Scientist: The target is the HicB-like antitoxin of toxin-antitoxin system domain-containing protein.

Target sequence: MRRTDRYFFPAVFTYESGREIAVEFPDLGVATSGVNDDDALLSARELLGCVLFGLEEDGEDIPAPTPLSQVAIEPNEHTVLVDVYMPSVRQAQSTKAVNRTVTLPAWLNALAVEHDVNFSQTLQSALRQQLKV

Starting binder sequence: DEEEERRLLYRIFRFFSKKANRRIYKRLRQKKKKKNIRDILEALAELREAMLEIFEKKPGLSFDEAREILKEIMEKVLEKFR

Computed backbone of the complex, before any changes:
């Protein structure tokens, strides 16, 4: 059975003066917050991906999302439909090594081979430094 | 090595934070208070701070040790918001 690649769930954003925007997913029973609209949306998407991934890993059923129009809200609340692309989430959470084909200038490849360079370790170190991980 | 330990701890933190989020939300949402979402967010923030502090002090925690510590912190946090 093939897993679903994209999910859409309604979130409720709660706005209160002097406070961060509260974010909750009523169907999933989780919450987060953001300092502004952009941050709240990005935090919501990250939380959605993490929660759905956890449900998949635990073998739990993922609830059906409530239609956006049926989510009950108060005057200081707004509904936001949030999506997530699960293959990206699953890949980011994996520790499994993957193969990647790269192209190098011939002279650089020859020097690297001559000096017994470990291409995999070299690439990983450069990526970690560039990504600050 | 140290870098791999940090990556493992972040994975453990992410995993348990997701489960704790749902449990805290479920427990506190049942109280039906008007400002309930604020209490939930405060509880989640306290849990996050406590977990980060522990990871900084004891980076060599096993998966099972981290799980038990998370349970204890979660119960203490939930007790504050009774």
């Amino acid at each position: 059975m093939r897993r679903t690649d994209r999910y859409f769930f309604p979130a409720v954003f709660t706005y209160e003066s002097g406070r961060e925007i509260a974010v909750e997913f009523p169907d999933l029973g989780v919450a987060t917050s953001g300092v502004n609209d952009d941050d709240a949306l990005l935090s919501a998407r990250e939380l959605l991906g993490c929660v759905l991934f956890g449900l998949e890993e635990d073998g739990e059923d993922i609830p059906a999302p409530t239609p956006l129009s049926q989510v009950a809200i108060e005057p200081n609340e707004h509904t936001v439909l949030v999506d997530v692309y699960m293959p990206s989430v699953r890949q980011a959470q994996s520790t499994k090594a993957v193969n990647r084909t790269v192209t190098l200038p011939a002279w650089l490849n020859a020097l690297a081979v001559e000096h017994d360079v470990n291409f995999s370790q070299t690439l990983q170190s450069a990526l970690r430094q560039q990504l600050k991980v | 090595d140290e870098e791999e330990e940090r990556r493992l701890l972040y994975r453990i933190f992410r995993f348990f934070s997701k489960k704790a989020n749902r449990r805290i939300y479920k427990r506190l949402r049942q109280k039906k208070k008007k400002k309930n979402i604020r209490d939930i967010l405060e509880a989640l923030a306290e849990l996050r701070e406590a977990m980060l502090e522990i990871f900084e002090k004891k980076p060599g925690l096993s998966f099972d040790e981290a799980r038990e510590i998370l349970k204890e912190i979660m119960e203490k946090v939930l007790e504050k918001f009774r």

All structures and binding outcomes here are computed, not measured.

What does R38Y/L44I do to the binder in the first trial?

Colleague: Predicted binding is weaker. In the binder's second helix, Arg38 forms a salt bridge with target Glu16 but sits near the like-charged Arg19. Tyr38 instead hydrogen-bonds to the target backbone at Thr14 and Glu20. However, Ile44 only grazes target Ala31, where leucine rested, and the binder shifts. The starting design remains the baseline.

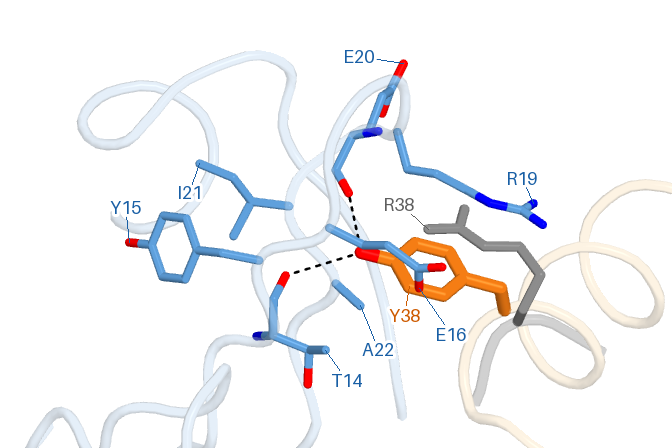
R38Y, with the old side chain gray, the new one orange and target residues, including Thr14, Glu16, Arg19 and Glu20, blue. Throughout, dashed lines are the polar contacts of just the one model drawn; the text goes by what most predictions agree on, which may be fewer bonds.

Scientist: What about K18V/R38Y?

Colleague: It comes out ahead in the prediction and becomes the baseline. Tyr38 makes the same backbone bonds and lies against target Glu16, Arg19 and Ala22. In the first helix, Val18 gives up lysine's salt bridge to target Asp58 and meets Cys50 and Val51, a plausible hydrophobic match. Neither trial isolates the tyrosine's contribution.

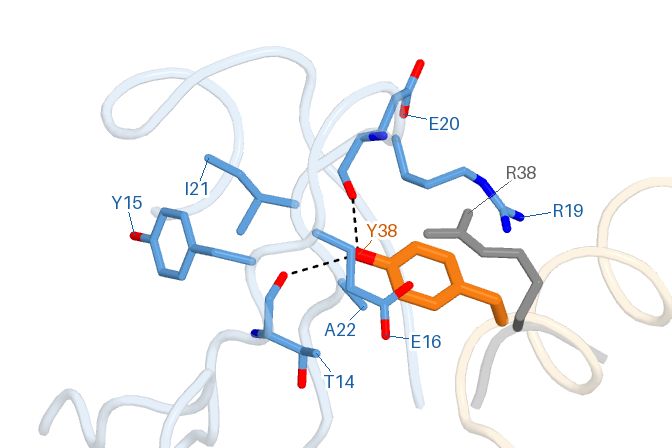
R38Y beside target Thr14, Glu16, Arg19, Glu20 and Ala22.

Scientist: How does N21Q/Y38V fare?

Colleague: It underperforms badly in silico, with no reliable placement on the target. In the baseline, binder Asn21 touches target Val30 and hydrogen-bonds to the backbone of Ala31. Glutamine may be too long for that bond, and valine lacks tyrosine's reach and hydroxyl, so either change could be responsible.

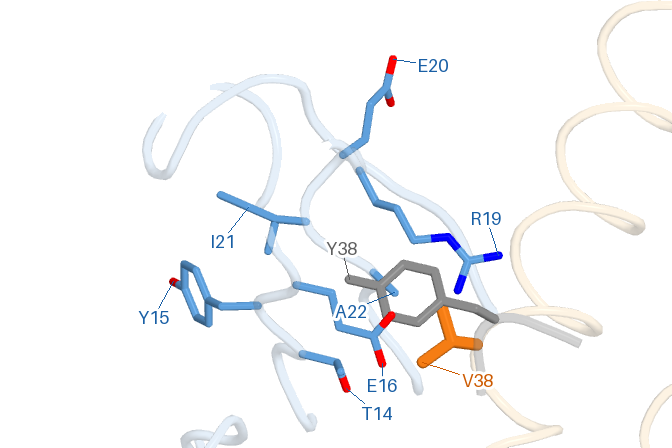
Y38V with target Thr14, Glu16, Arg19 and Glu20.

Scientist: And R7K/N21D?

Colleague: That is expected to be a weaker binder than the baseline. Neither residue at binder position 7 holds a lasting contact. Asp21 loses the bond to target Ala31, perhaps because its side chain cannot donate a hydrogen bond. The binder moves, gaining contacts earlier in its first helix while its Tyr25 leaves target Val30 and Ala31.

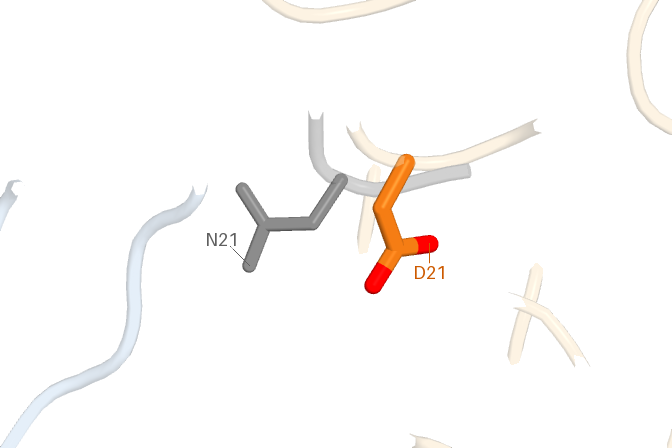
N21D, with the old binder laid onto the new pose and no target residue near enough to draw.

Scientist: What happens with N21I/Y25W?

Colleague: Predicted binding is far weaker, and no trustworthy complex emerges. Binder Tyr25 normally hydrogen-bonds to target Glu24 and covers Gly29, Val30 and Ala31. Tryptophan may be too bulky there, while isoleucine's side chain cannot replace Asn21's hydrogen bond. Their effects can't be separated.

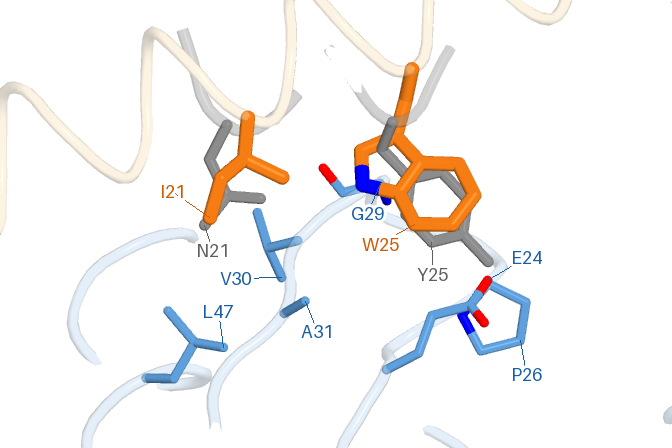
N21I/Y25W with target Glu24, Gly29, Val30 and Ala31.

Scientist: How about K19E/Q30A?

Colleague: It comes out behind in the prediction. Binder Lys19 pairs with target Asp58, whereas Glu19 has no stable partner and may be repelled by that acid. Ala30 loses only glutamine's faint contact with target Pro26 and Gly29. The binder also shifts, and its Arg22 loses a hydrogen bond to the backbone of target Leu28.

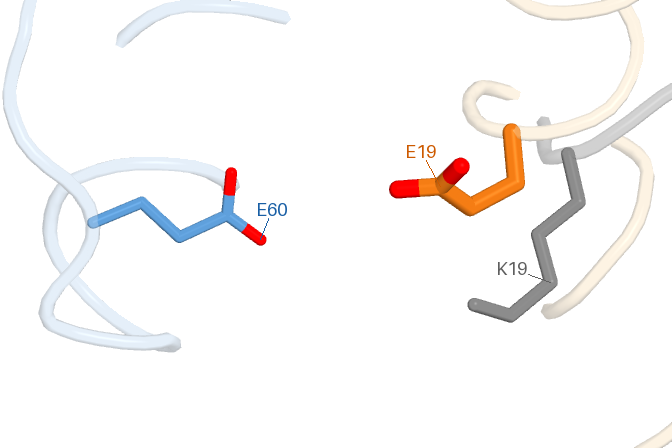
K19E near target Glu60, with the old binder laid onto the new pose.

Scientist: What does F15Y/R22M give?

Colleague: Predicted binding is stronger, and both changes join the baseline. Binder Phe15 has no persistent contact, but Tyr15 leans on target Asp58 and hydrogen-bonds to it, as its added hydroxyl allows. Met22 keeps contact with target Val30 while giving up arginine's interactions with Leu28, Val51 and Glu60. The new bond may outweigh those losses, though neither change is tested alone.

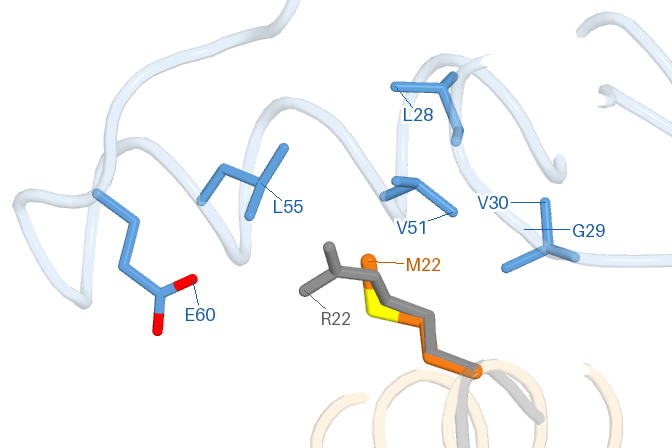
R22M among target Leu28, Val30, Val51, Leu55 and Glu60.

Scientist: And Y15R/M22F, at the same positions?

Colleague: The prediction is about level, so the baseline stays. Arg15 replaces the hydrogen bond to target Asp58 with a salt bridge, and Phe22 rests on target Gly29 rather than Val30. These may be equivalent exchanges, or a gain and a loss that cancel.

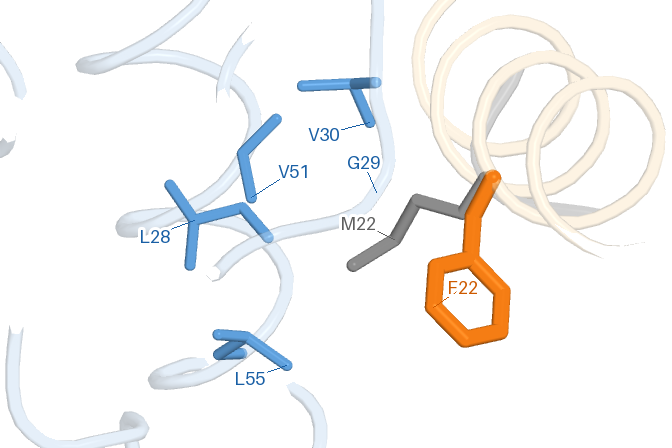
M22F near target Gly29, Val30, Val51 and Leu55.

Scientist: Where does Y25L/Q30F land?

Colleague: Far behind the baseline in the prediction. Leu25 touches the same target residues as tyrosine but cannot hydrogen-bond to Glu24, and Phe30 finds no regular partner. The missing bond is a plausible cause, and a new salt bridge from binder Glu3 to target Arg128 doesn't rescue the design.

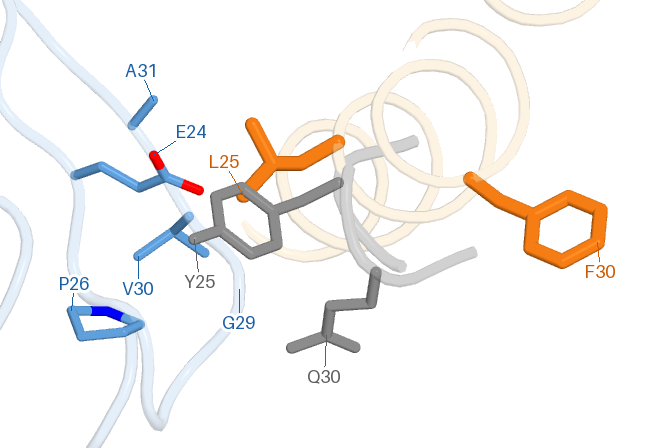
Y25L/Q30F with target Glu24, Pro26, Gly29, Val30 and Ala31.

Scientist: What is the result for N21L/L41S?

Colleague: It is expected to be a much weaker binder, and its position on the target is uncertain. Leu41, in the second helix, normally sits on target strand residues Ala22, Ala31, Thr32 and Ser33. Serine is probably too small and polar for that surface, and Leu21 also removes the amide that bonds to the target backbone.

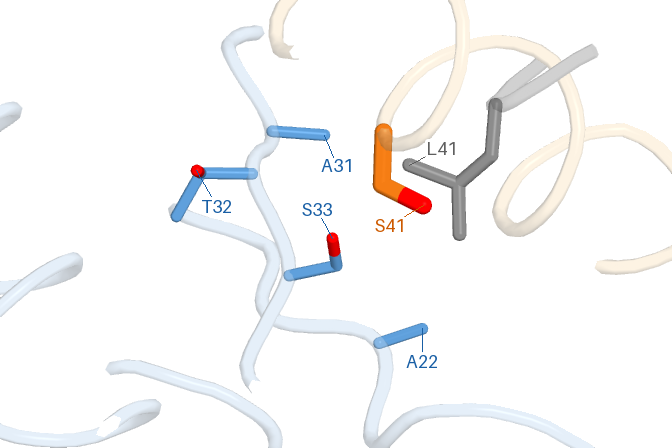
L41S with target Ala22, Ala31, Thr32 and Ser33.

Scientist: How does K19E/R29A/I37T compare?

Colleague: It underperforms by a wide margin in silico. The salt bridges from binder Lys19 to target Asp58 and from binder Arg29 to target Glu24 disappear, and binder Tyr15 also lets go of Asp58. Thr37 gains a hydrogen bond to Glu24 but loses isoleucine's contact with target Thr14 and Ala22. Lost charge pairing and lost packing may both contribute.

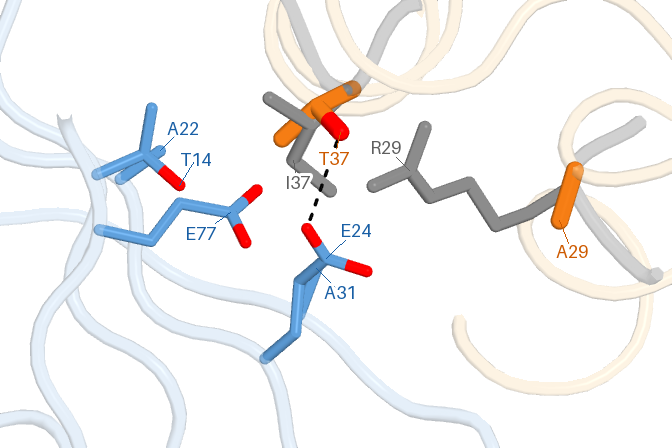
R29A/I37T with target Thr14, Ala22 and Glu24.

Scientist: What about Y38N/L41M?

Colleague: Predicted binding is weaker. Asn38 hydrogen-bonds to target Glu16 but seems too short for tyrosine's backbone bonds. Of leucine's target neighbors, Met41 keeps only Ala22, which suggests that shape matters here as well as hydrophobicity.

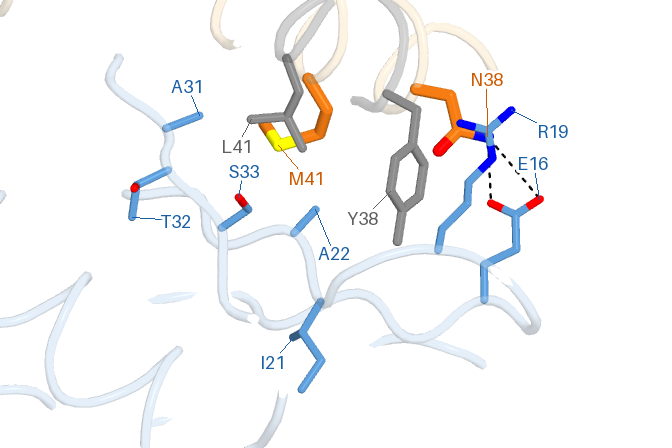
Y38N/L41M with target Glu16, Arg19, Ala22 and Ala31.

Scientist: And R7I/I37Q?

Colleague: That pair comes out behind in the prediction. Ile7 removes a positive charge that now sits near target Arg128, and just brushes Thr95. Gln37 keeps target Ala22 but loses Thr14 and Glu24. Poorer packing by the polar glutamine may cost more than any relief of repulsion gains.

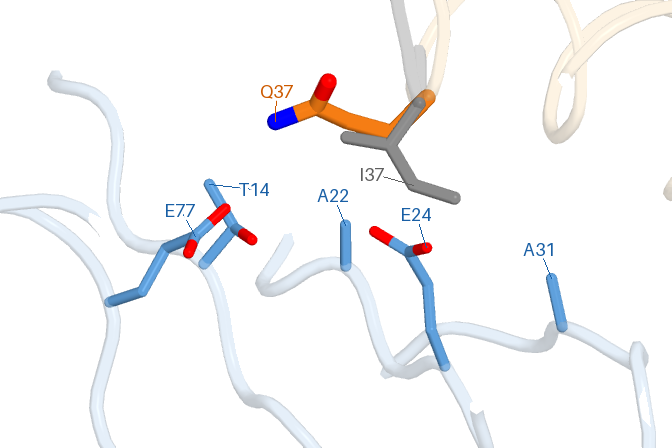
I37Q beside target Thr14, Ala22 and Glu24.

Scientist: What does R7H/M22R/Y25M do?

Colleague: Predicted binding is much weaker. His7 has no settled contact, and Arg22 regains its salt bridge to target Glu60. Met25 covers tyrosine's patch but lacks the hydrogen bond to target Glu24. That echoes Y25L and points toward position 25, though it doesn't isolate it.

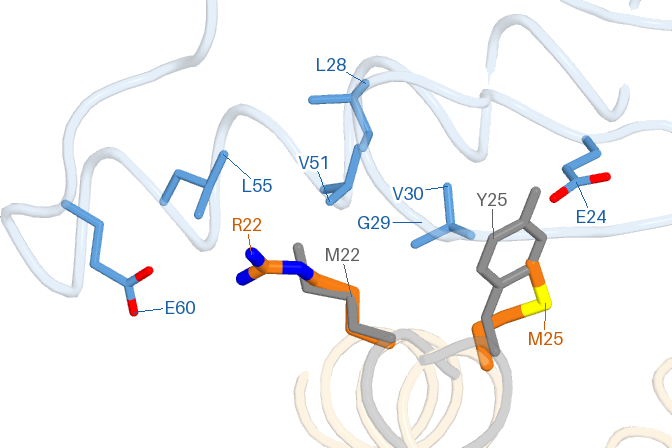
M22R/Y25M with target Glu24, Val30, Val51 and Glu60.

Scientist: How does Y25F/L41V turn out?

Colleague: It underperforms the baseline in silico. Phe25 preserves the ring and its packing, but without the hydroxyl it cannot hydrogen-bond to target Glu24. The shorter Val41 hardly reaches target Ala22, Thr32 and Ser33. Either loss could explain the decline.

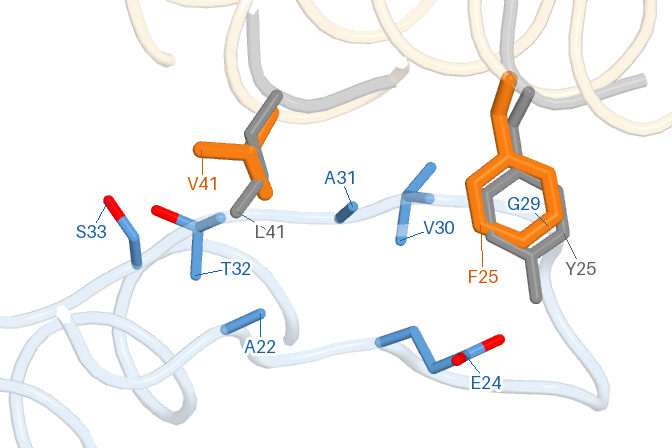
Y25F/L41V with target Ala22, Glu24, Ala31, Thr32 and Ser33.

Scientist: What happens with R7H/I40V/K58N?

Colleague: It outperforms the baseline in silico and replaces it. His7 settles against target Thr95 and, being mostly neutral, may ease the repulsion between arginine and target Arg128. Binder positions 40, in the second helix, and 58, in a loop, have no consistent target contact before or after, so contacts can't explain any part they play.

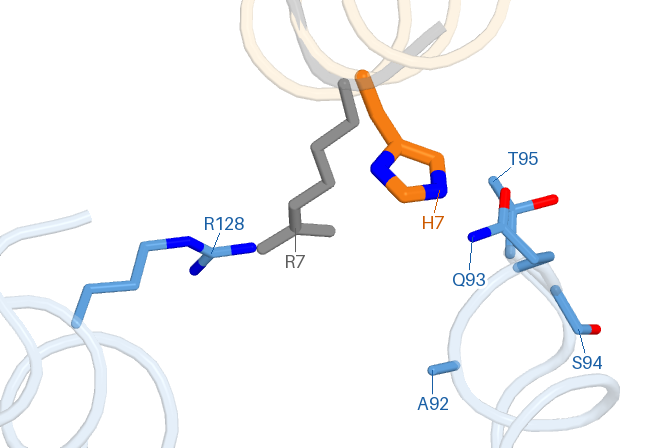
R7H near target Gln93, Thr95 and Arg128.

Scientist: And Y25V/E53K?

Colleague: It is expected to be a weaker binder. Val25 still touches target Gly29 and Val30 but loses Ala31 and Glu24, including the hydrogen bond. Binder position 53 doesn't engage the target with either charge. The contacts leave unclear why the drop is smaller than in the leucine and methionine trials at position 25.

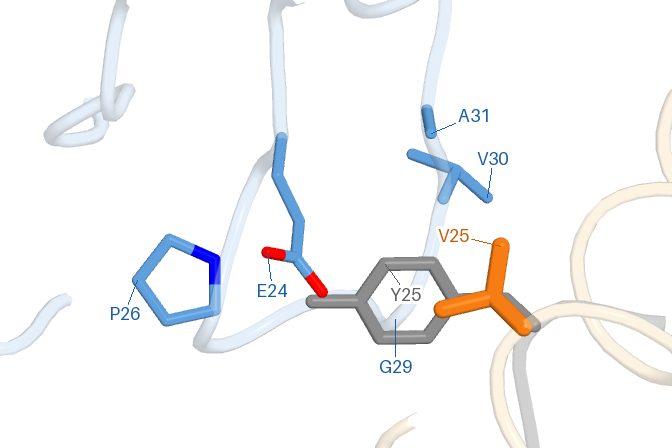
Y25V with target Glu24, Gly29, Val30 and Ala31.

Scientist: Which design is best overall?

Colleague: The one carrying R7H/F15Y/K18V/R22M/R38Y/I40V/K58N. Its predicted binding is far stronger than the starting design's, and its interface is modelled with confidence.

Final sequence: DEEEERHLLYRIFRYFSVKANMRIYKRLRQKKKKKNIYDVLEALAELREAMLEIFEKNPGLSFDEAREILKEIMEKVLEKFR

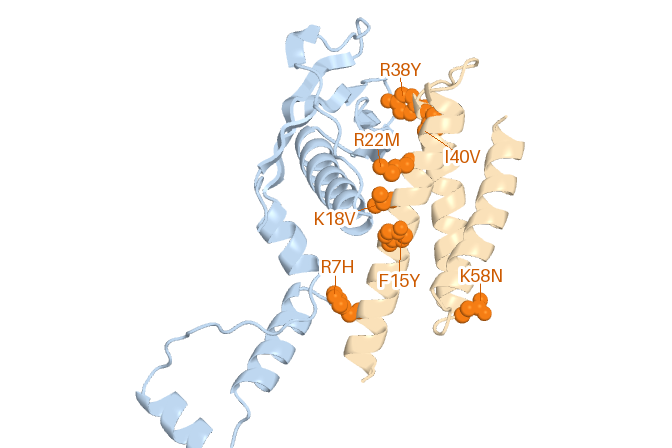
The whole final complex, with the target pale blue, the binder pale orange and side chains that differ from the start as orange spheres.

Scientist: What does this target want from a binder?

Colleague: The predictions favor close packing on its strands, anchored by hydrogen bonds. Binder Asn21 bonds to the backbone of target Ala31, binder Tyr25 to target Glu24, and binder Tyr38 to the target backbone at Thr14 and Glu20. The binder's hydrophobic Ile37, Leu41 and Leu44 cover the surface around target Ala22 and Ala31.

They also favor nonpolar side chains at binder positions 18 and 22, facing target Val30, Cys50, Val51 and Leu55, and partners for the target's acids: binder Tyr15 or Arg15, together with Lys19, for Asp58, and binder Arg29 for Glu24. A mostly neutral histidine appears to suit position 7, near target Arg128.

Changes come in groups, so each preference is an inference. Still, the predictions argue against replacing the binder's Asn21 or Tyr25, putting an acid at 19, making 37 polar, shortening 38, or giving 41 a smaller or differently shaped side chain.